# A minibinder against a Nocardia DUF4254 domain-containing protein

The surface covered on this Nocardia DUF4254 domain-containing protein was mostly helical, with aromatic and aliphatic side chains lying among polar residues and short stretches of loop.

Target sequence: MKPVLPSRGMILAACTGNVDIPHPVLEAACTLAELHEARLMAEPGGRREIDRARAHSVRDIDRWVAANMPVPFGAACLHTESMGMVVDRLAQFSVTAYAALADAASQEELHFVWQRLAELSLAYADLAFEVATRRRRLPDLGSPDPRG

The starting minibinder, 93 residues long, met this surface with one helix and several strands.

Starting sequence: GEEVRVERGDLIAIRLAAEGDRWLLAKVERRSSGRRYAVLFFNAEVPWILRPDVELDPSNVRVLRSSSSLTPEIRAAIREQIEALADRAERER

Co-folded model of the target and the binder:
């Protein structure tokens, strides 16, 4: 029973508060979406703490991926962002997409922000598949922890 | 009957019996007559589809002006549209 990265549908659901199964990546995605929502409401001085909390959730995702995903093939290309960074951006785009309703956004603007979220979710699914099939290497972006 | 208070440009969630009572996303284009409106329905394949004569009343419409108007059912309907856009993008590449 090997752990797997969540589907793009599960990630999108988690970003709206609906975590269907207990999964550390889904829990982190939900937290990231809450933090992005809080960030929209925060005064500039409060954003620093929110951003530290986001960095923690990003590192949680990256640690989970490092521990649970297979070692890439030797020829696998290096991706430019960690999985945690990708999920953080999905959470941000999700919050933006729903906030656009409240702004009485133009028809064109709403379609644009929803299209961007949809395209990013597809990109996540592609990356997750490549990582799970050992065809993509992710950067080691942060932990000084020698445990590996 | 009771009229829904909407204006041109408002984003709404609408539930129609002919569509199985699921929430659909639309934008109000103009009032046609009485409680009937021309609305643009969101669609992943063709971004917006005009229906010129849709009856709106408080029992079948929610105006989407704040996060408090987003019930779990409406959030799920929005998520389904975003997933449909992703499916379309996948088919087109």
């Amino acid at each position: 029973m090997k752990p797997v990265l969540p589907s793009r549908g599960m990630i999108l659901a988690a970003c709206t508060g609906n975590v269907d199964i207990p999964h550390p990546v889904l829990e982190a995605a939900c937290t990231l979406a809450e933090l992005h929502e809080a960030r929209l409401m925060a005064e500039p001085g409060g954003r620093r703490e929110i951003d530290r909390a986001r960095a923690h959730s990003v590192r949680d995702i990256d640690r989970w991926v490092a521990a649970n995903m297979p070692v890439p093939f030797g020829a696998a290309c290096l991706h430019t962002e960690s999985m945690g960074m990708v999920v953080d951006r999905l959470a941000q785009f999700s919050v933006t997409a729903y906030a656009a309703l409240a702004d009485a956004a133009s028809q064109e603007e709403l379609h644009f922000v929803w299209q961007r979220l949809a395209e990013l979710s597809l990109a996540y699914a592609d990356l997750a598949f490549e990582v799970a099939t050992r065809r993509r290497r992710l950067p080691d972006l942060g932990s000084p922890d020698p445990r590996g | 009957g009771e009229e829904v208070r909407v204006e041109r440009g408002d984003l709404i969630a609408i539930r129609l019996a002919a569509e199985g009572d699921r929430w659909l996303l639309a934008k109000v284009e103009r009032r046609s007559s009485g409680r009937r409106y021309a609305v643009l329905f969101f669609n992943a394949e063709v971004p917006w589809i005009l229906r010129p004569d849709v009856e709106l009343d408080p029992s079948n419409v929610r105006v989407l002006r704040s996060s408090s108007s987003l019930t779990p059912e409406i959030r799920a309907a929005i998520r389904e549209q975003i997933e449909a856009l992703a499916d379309r993008a996948e088919r087109e590449r």

The binder's helix ran across target Y98, W114 and A118, while its strands faced target L101, Q107, L110, H111 and W114. Each variant was built from the best design so far, called the working design, and compared with it. All structures and outcomes were computed predictions, and binding was never measured.

## I78P/R93A

In the binder's helix, I78 lay against target Y98, L101 and W114. The terminal R93 touched target L122 and formed a salt bridge with D126. With I78P/R93A, the binder was predicted to bind far less tightly. The model could not place it reliably. Proline may have disrupted the helix, although the loss of the arginine's charge could also have mattered.

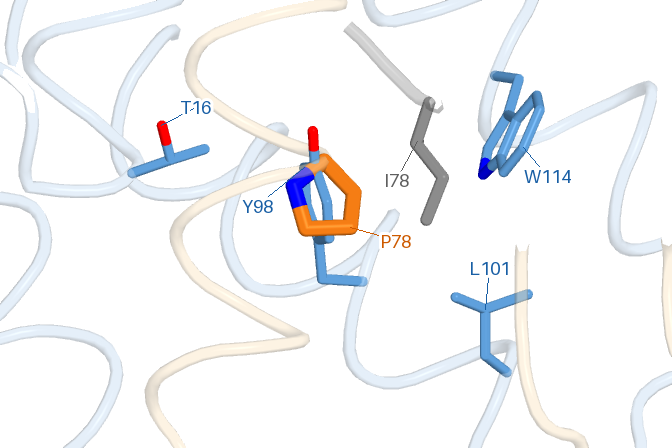
I78P laid onto the earlier pose, with the old side chain gray, the new one orange, and target T16, Y98, L101 and W114 blue. Throughout, dashed lines are the polar contacts of just the one model drawn; some don't hold up in repeat predictions, and the text doesn't count them.

## F42W/R93W

F42, on the binder's third strand, rested against target H111 and W114, while R93 paired with target D126. These swaps left a much weaker predicted binder, with no dependable bound structure. Tryptophan may have been too bulky at 42, and at 93 it could not form a salt bridge.

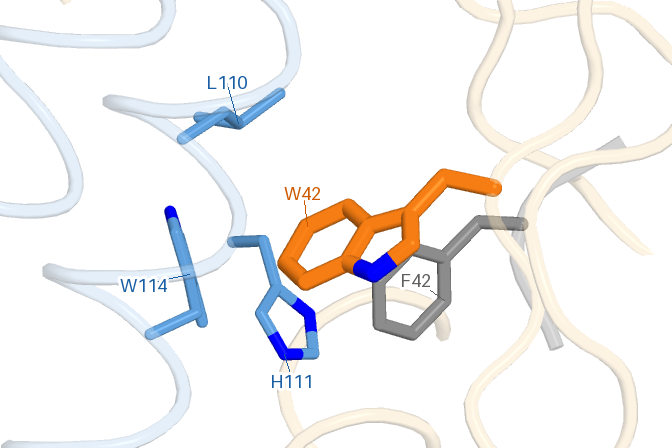
F42W beside target L110, H111 and W114.

## I82L/L85H

On neighboring turns of the binder's helix, I82 met target W114, L117 and A118, and L85 met W114 and Q115. This variant's predicted affinity sank far below that of the working design. Its placement was uncertain, so contacts could not show whether leucine's different branching or histidine's polarity was responsible.

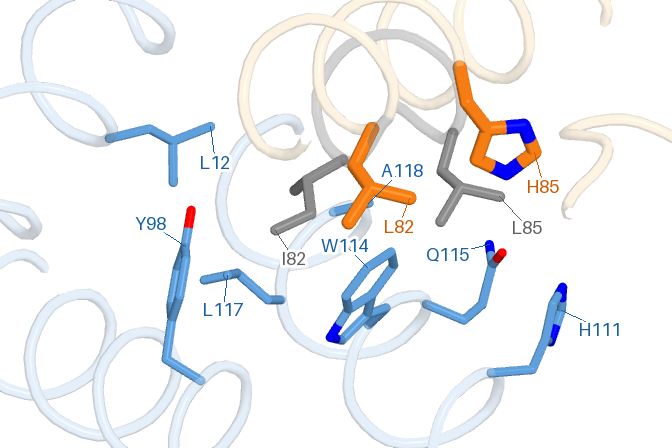
I82L/L85H laid onto the earlier pose, near target W114, Q115, L117 and A118.

## W48E/A86L

W48, on the binder's fourth strand, covered target Q107 and L110, and the helix residue A86 sat against target A118. With both swaps, modelled binding was much looser, and no trustworthy pose emerged. Glutamate removed a broad aromatic face and leucine may have crowded a close approach between helices; either could have been costly.

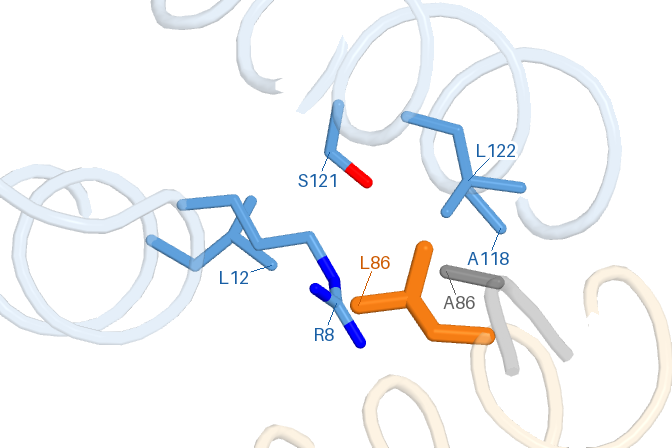
A86L among target R8, L12, A118, S121 and L122.

## L25I/A89L

L25, on the binder's second strand, touched target W114, while A89 in the helix only grazed target Q115 and L122. L25I/A89L made the design a much stronger predicted binder, and it became the working design.

I25 kept the W114 contact, and L89 settled against target A118 and E119. Elsewhere, binder K27 gained a hydrogen bond to the backbone of target A105. Leucine plausibly filled space that alanine had left open, though the two swaps were not separated.

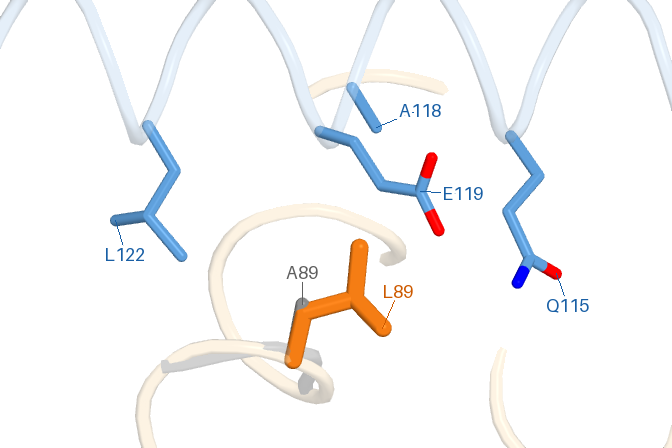
A89L beside target Q115, A118, E119 and L122.

## Y37F/W48E/R75Q

The binder's strand residue Y37 had no lasting target contact, whereas W48 covered target Q107 and L110. R75, in the helix, leaned on target Y98 and hydrogen-bonded to it through its own backbone. The variant's computed affinity fell far below the working design's.

Neither F37 nor E48 held a contact, and Q75 merely brushed target T16 and Y98. The salt bridge from binder E90 to target R8 also disappeared. This second setback involving W48E suggested a need for the tryptophan, without isolating it.

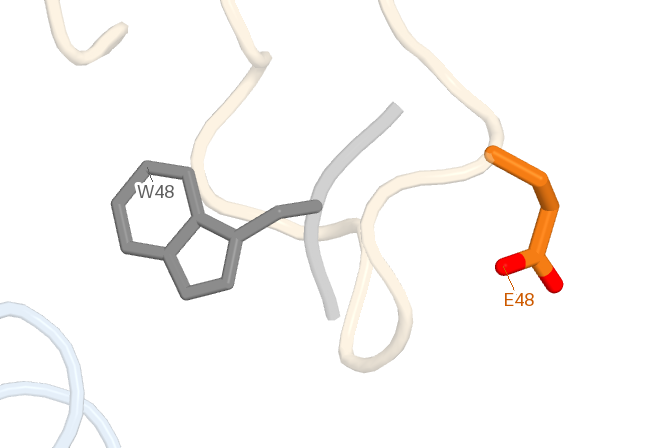
W48E, with the earlier binder laid onto the variant's pose.

## L11K/I82Q/E83V

L11, on the binder's first strand, contacted target L101 and L110. In the helix, I82 met target W114, L117 and A118, and E83 skimmed target R8, G9 and L12. With these swaps, the binder was expected to hold the target far less tightly.

K11 hydrogen-bonded to the backbone of target A100, D103 and A105 but left L110. Q82 kept the same neighbors, while binder I25 lost target W114. The cost of burying polar groups among hydrophobic residues may have outweighed the new bonds.

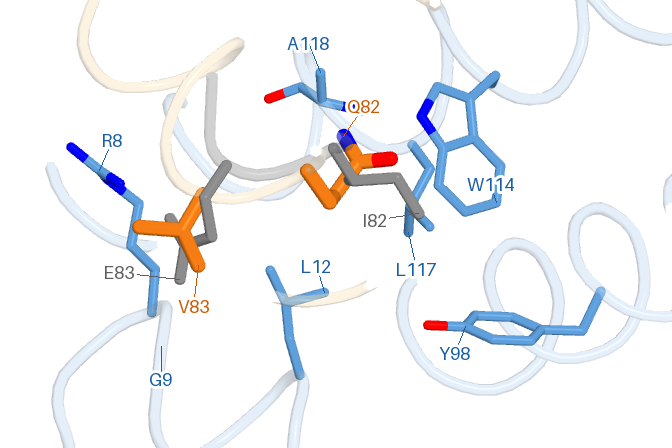
I82Q/E83V near target R8, L12, W114, L117 and A118.

## L11V/F42R

Both swaps lay in the binder's strands, where L11 touched target L101 and L110, and F42 touched H111 and W114. They left the design a far weaker binder in the prediction. V11 retained both partners, but R42 lost W114 and scarcely reached H111. This pointed to the missing phenyl ring as the likelier cause.

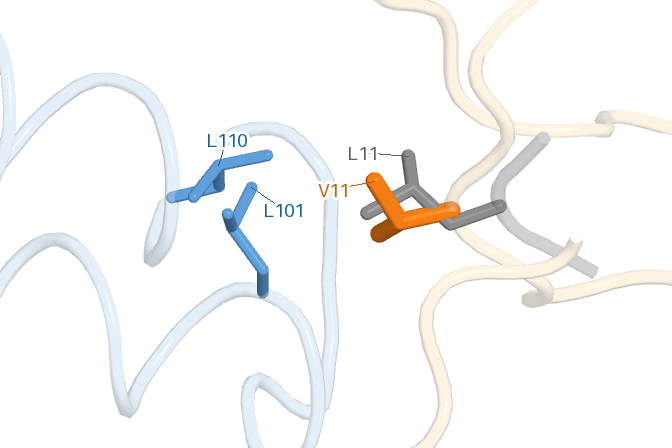
L11V beside target L101 and L110.

## L11Y/K27R/L85Y

Binder L11 lay against target L101 and L110. K27, on the second strand, touched target Q107 and bonded to the A105 backbone, while L85 in the helix met target W114 and A118. The variant's predicted affinity rose above the working design's, and all three swaps were carried forward.

Y11 kept the leucine's contacts, added target A104 and took over the bond to A105, while R27 stayed against Q107. Y85 spread across target H111, W114, Q115 and A118, hydrogen-bonding to H111 and Q115. Both tyrosines may have helped by adding polar bonds without giving up nonpolar contact.

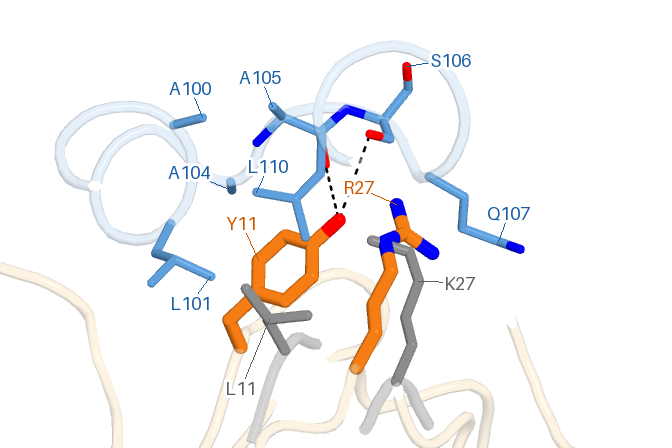
L11Y/K27R beside target L101, A104, A105, Q107 and L110.

## R75S/Y85F/L89F

Along the binder's helix, R75 touched target T16 and Y98, Y85 bonded to H111 and Q115, and L89 met A118 and E119. With these swaps, the binder was predicted to bind about as tightly, and the working design was unchanged.

S75 preserved its backbone bond to target Y98, F85 kept the tyrosine's neighbors without its hydrogen bonds, and F89 added target Q115. The hydroxyl at 85 seemed dispensable, although gains and losses could have cancelled.

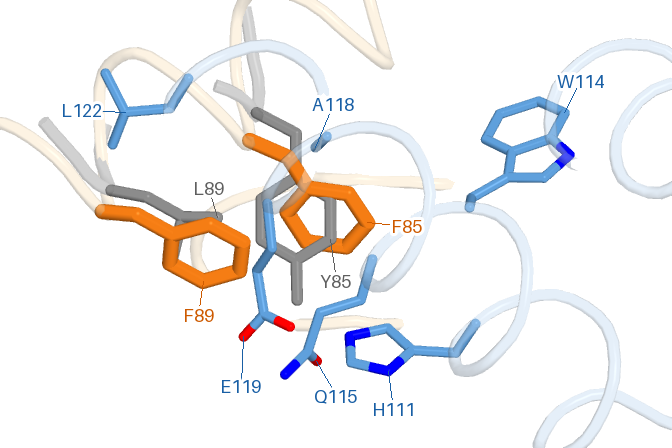
Y85F/L89F against target H111, W114, Q115, A118 and E119.

## P47R/R65A/L89A

P47, on the binder's fourth strand, rested on target H111. The loop residue R65 grazed target A102, and L89 met A118 and E119. The swaps produced a much weaker modelled binder.

It adopted a different pose, with R47 and A65 making no lasting contact and A89 only brushing target Y98. Removing the leucine may have freed the end of the helix, and arginine may have suited the site beside H111 poorly.

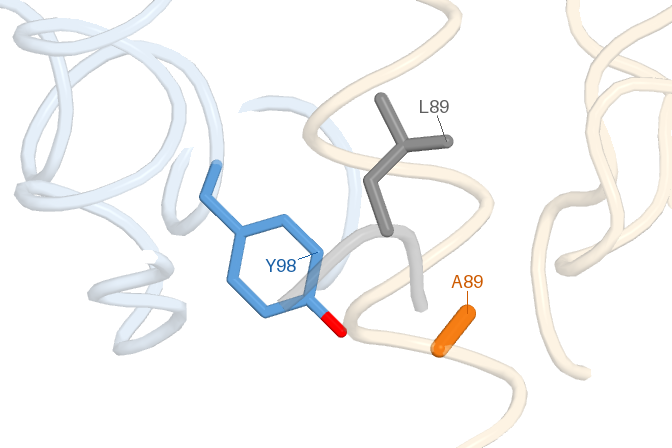
L89A near target Y98, with the earlier binder laid onto the variant's pose.

## R8A/F42S

The binder's own R8 lay in a loop with no regular target contact, while F42 rested on target W114. This variant's expected affinity dropped far below the working design's. Neither new residue engaged the target, and binder L40, P47 and W48 lost their respective contacts with target Q107, H111 and L110. F42 therefore seemed to help seat the surrounding strands.

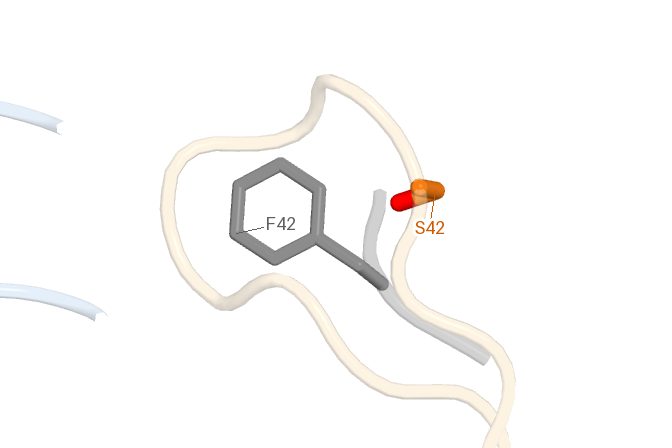
F42S, with the earlier binder superimposed on the variant's pose.

## P47D/Y85M

Binder P47 touched target H111, while Y85 bonded to H111 and Q115 and covered W114 and A118. With P47D/Y85M, the binder was predicted to bind more tightly, and this became the working design.

D47 hydrogen-bonded to target H111, and M85 lay along H111, W114 and Q115. Binder R75 also gained a bond to the backbone of target T16. Aspartate may have replaced tyrosine as the histidine's polar partner while flexible methionine maintained the packing.

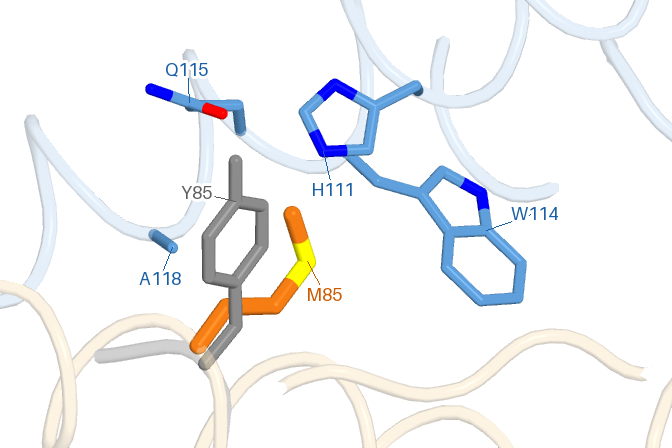
Y85M beside target H111, W114, Q115 and A118.

## R27K/F42M

In the binder's strands, R27 contacted target Q107 and F42 contacted target W114. R27K/F42M left a weaker predicted binder. K27 gained a hydrogen bond to Q107 and M42 still reached W114, but target H111 lost both its bond to binder D47 and its contact with M85. Methionine perhaps supported this region less well than a rigid ring.

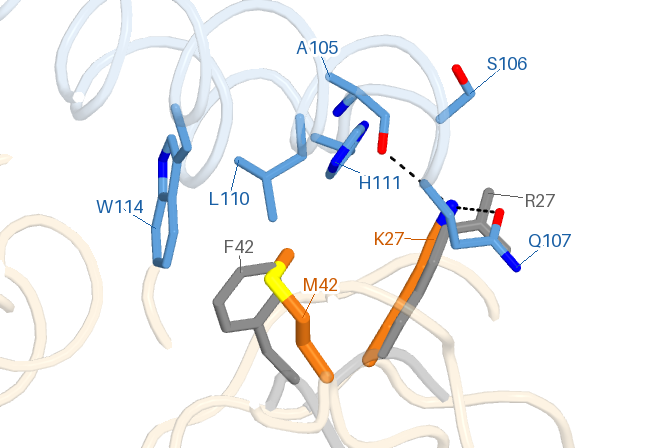
R27K/F42M near target Q107, L110, H111 and W114.

## I78V/I82Y

The binder's two helix isoleucines shared target W114, with I78 also touching Y98 and L101, and I82 touching L117 and A118. The variant's computed affinity stayed roughly level with the working design's, and the swaps were not kept.

V78 held the same partners. Y82 left A118 but reached target L12 and hydrogen-bonded to Y98. These gains may have been offset as binder I25 lost W114 and D47 lost its bond to H111.

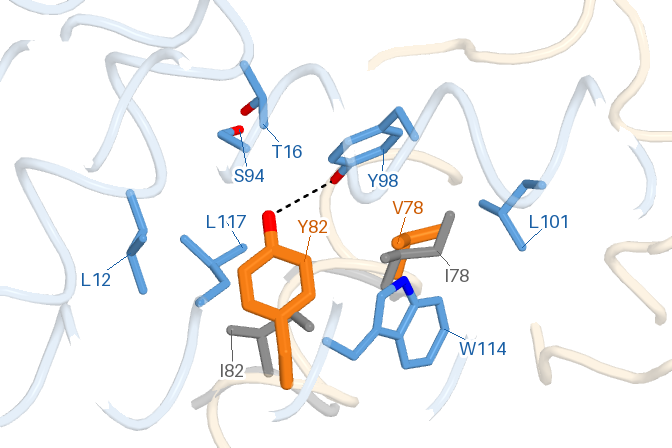
I78V/I82Y among target L12, Y98, L101, W114 and L117.

## R27Q/F42S/I82V

Binder R27 lay against target Q107, while F42 and I82 met target W114 from strand and helix. With these swaps, predicted binding was far weaker. Q27 hardly reached Q107, S42 had no stable contact, and V82 kept only target L117 and A118. Uncovering W114 from two sides was a plausible cause.

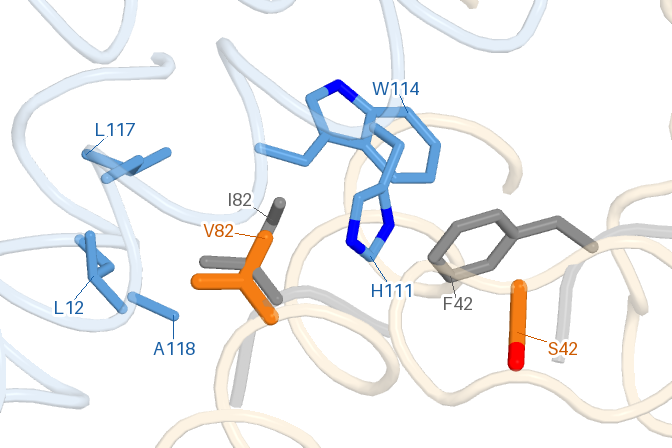
I82V/F42S near target H111, W114, L117 and A118.

## The resulting design

The best design overall was the P47D/Y85M variant, which differed from the start by L11Y/L25I/K27R/P47D/L85M/A89L. It was predicted to bind far better than the starting design, and its interface was modelled with confidence.

Final sequence: GEEVRVERGDYIAIRLAAEGDRWLIARVERRSSGRRYAVLFFNAEVDWILRPDVELDPSNVRVLRSSSSLTPEIRAAIREQIEAMADRLERER

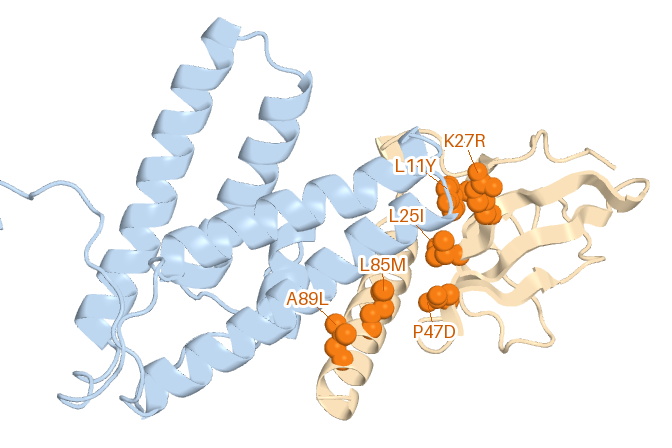
The whole final complex, with the target pale blue, the binder pale orange and the side chains that differ from the start as orange spheres.

## What the target wanted from a binder

The predictions favored hydrophobic cover around target W114, supplied by binder I25, F42, I78, I82 and M85, with W48 nearby on target Q107 and L110. Every variant that replaced F42 fared worse. Valine at 78 and tyrosine at 82 were tolerated together, and position 85 accommodated leucine, tyrosine, phenylalanine or methionine. At binder position 89, leucine or phenylalanine extended the contact to target A118 and E119.

Around this core, the favored designs combined close contact with hydrogen bonds: tyrosine at 11 reached the backbone of the target's A105 loop, and aspartate at 47 engaged target H111. Binder D87 and E90 paired with target R8, and binder R93 with target D126.

The predictions argued against proline within the binder's helix, charged replacements at 11, 42 or 48, and glutamine at 82. Because the swaps always came in groups, each of these preferences remained an inference from combinations.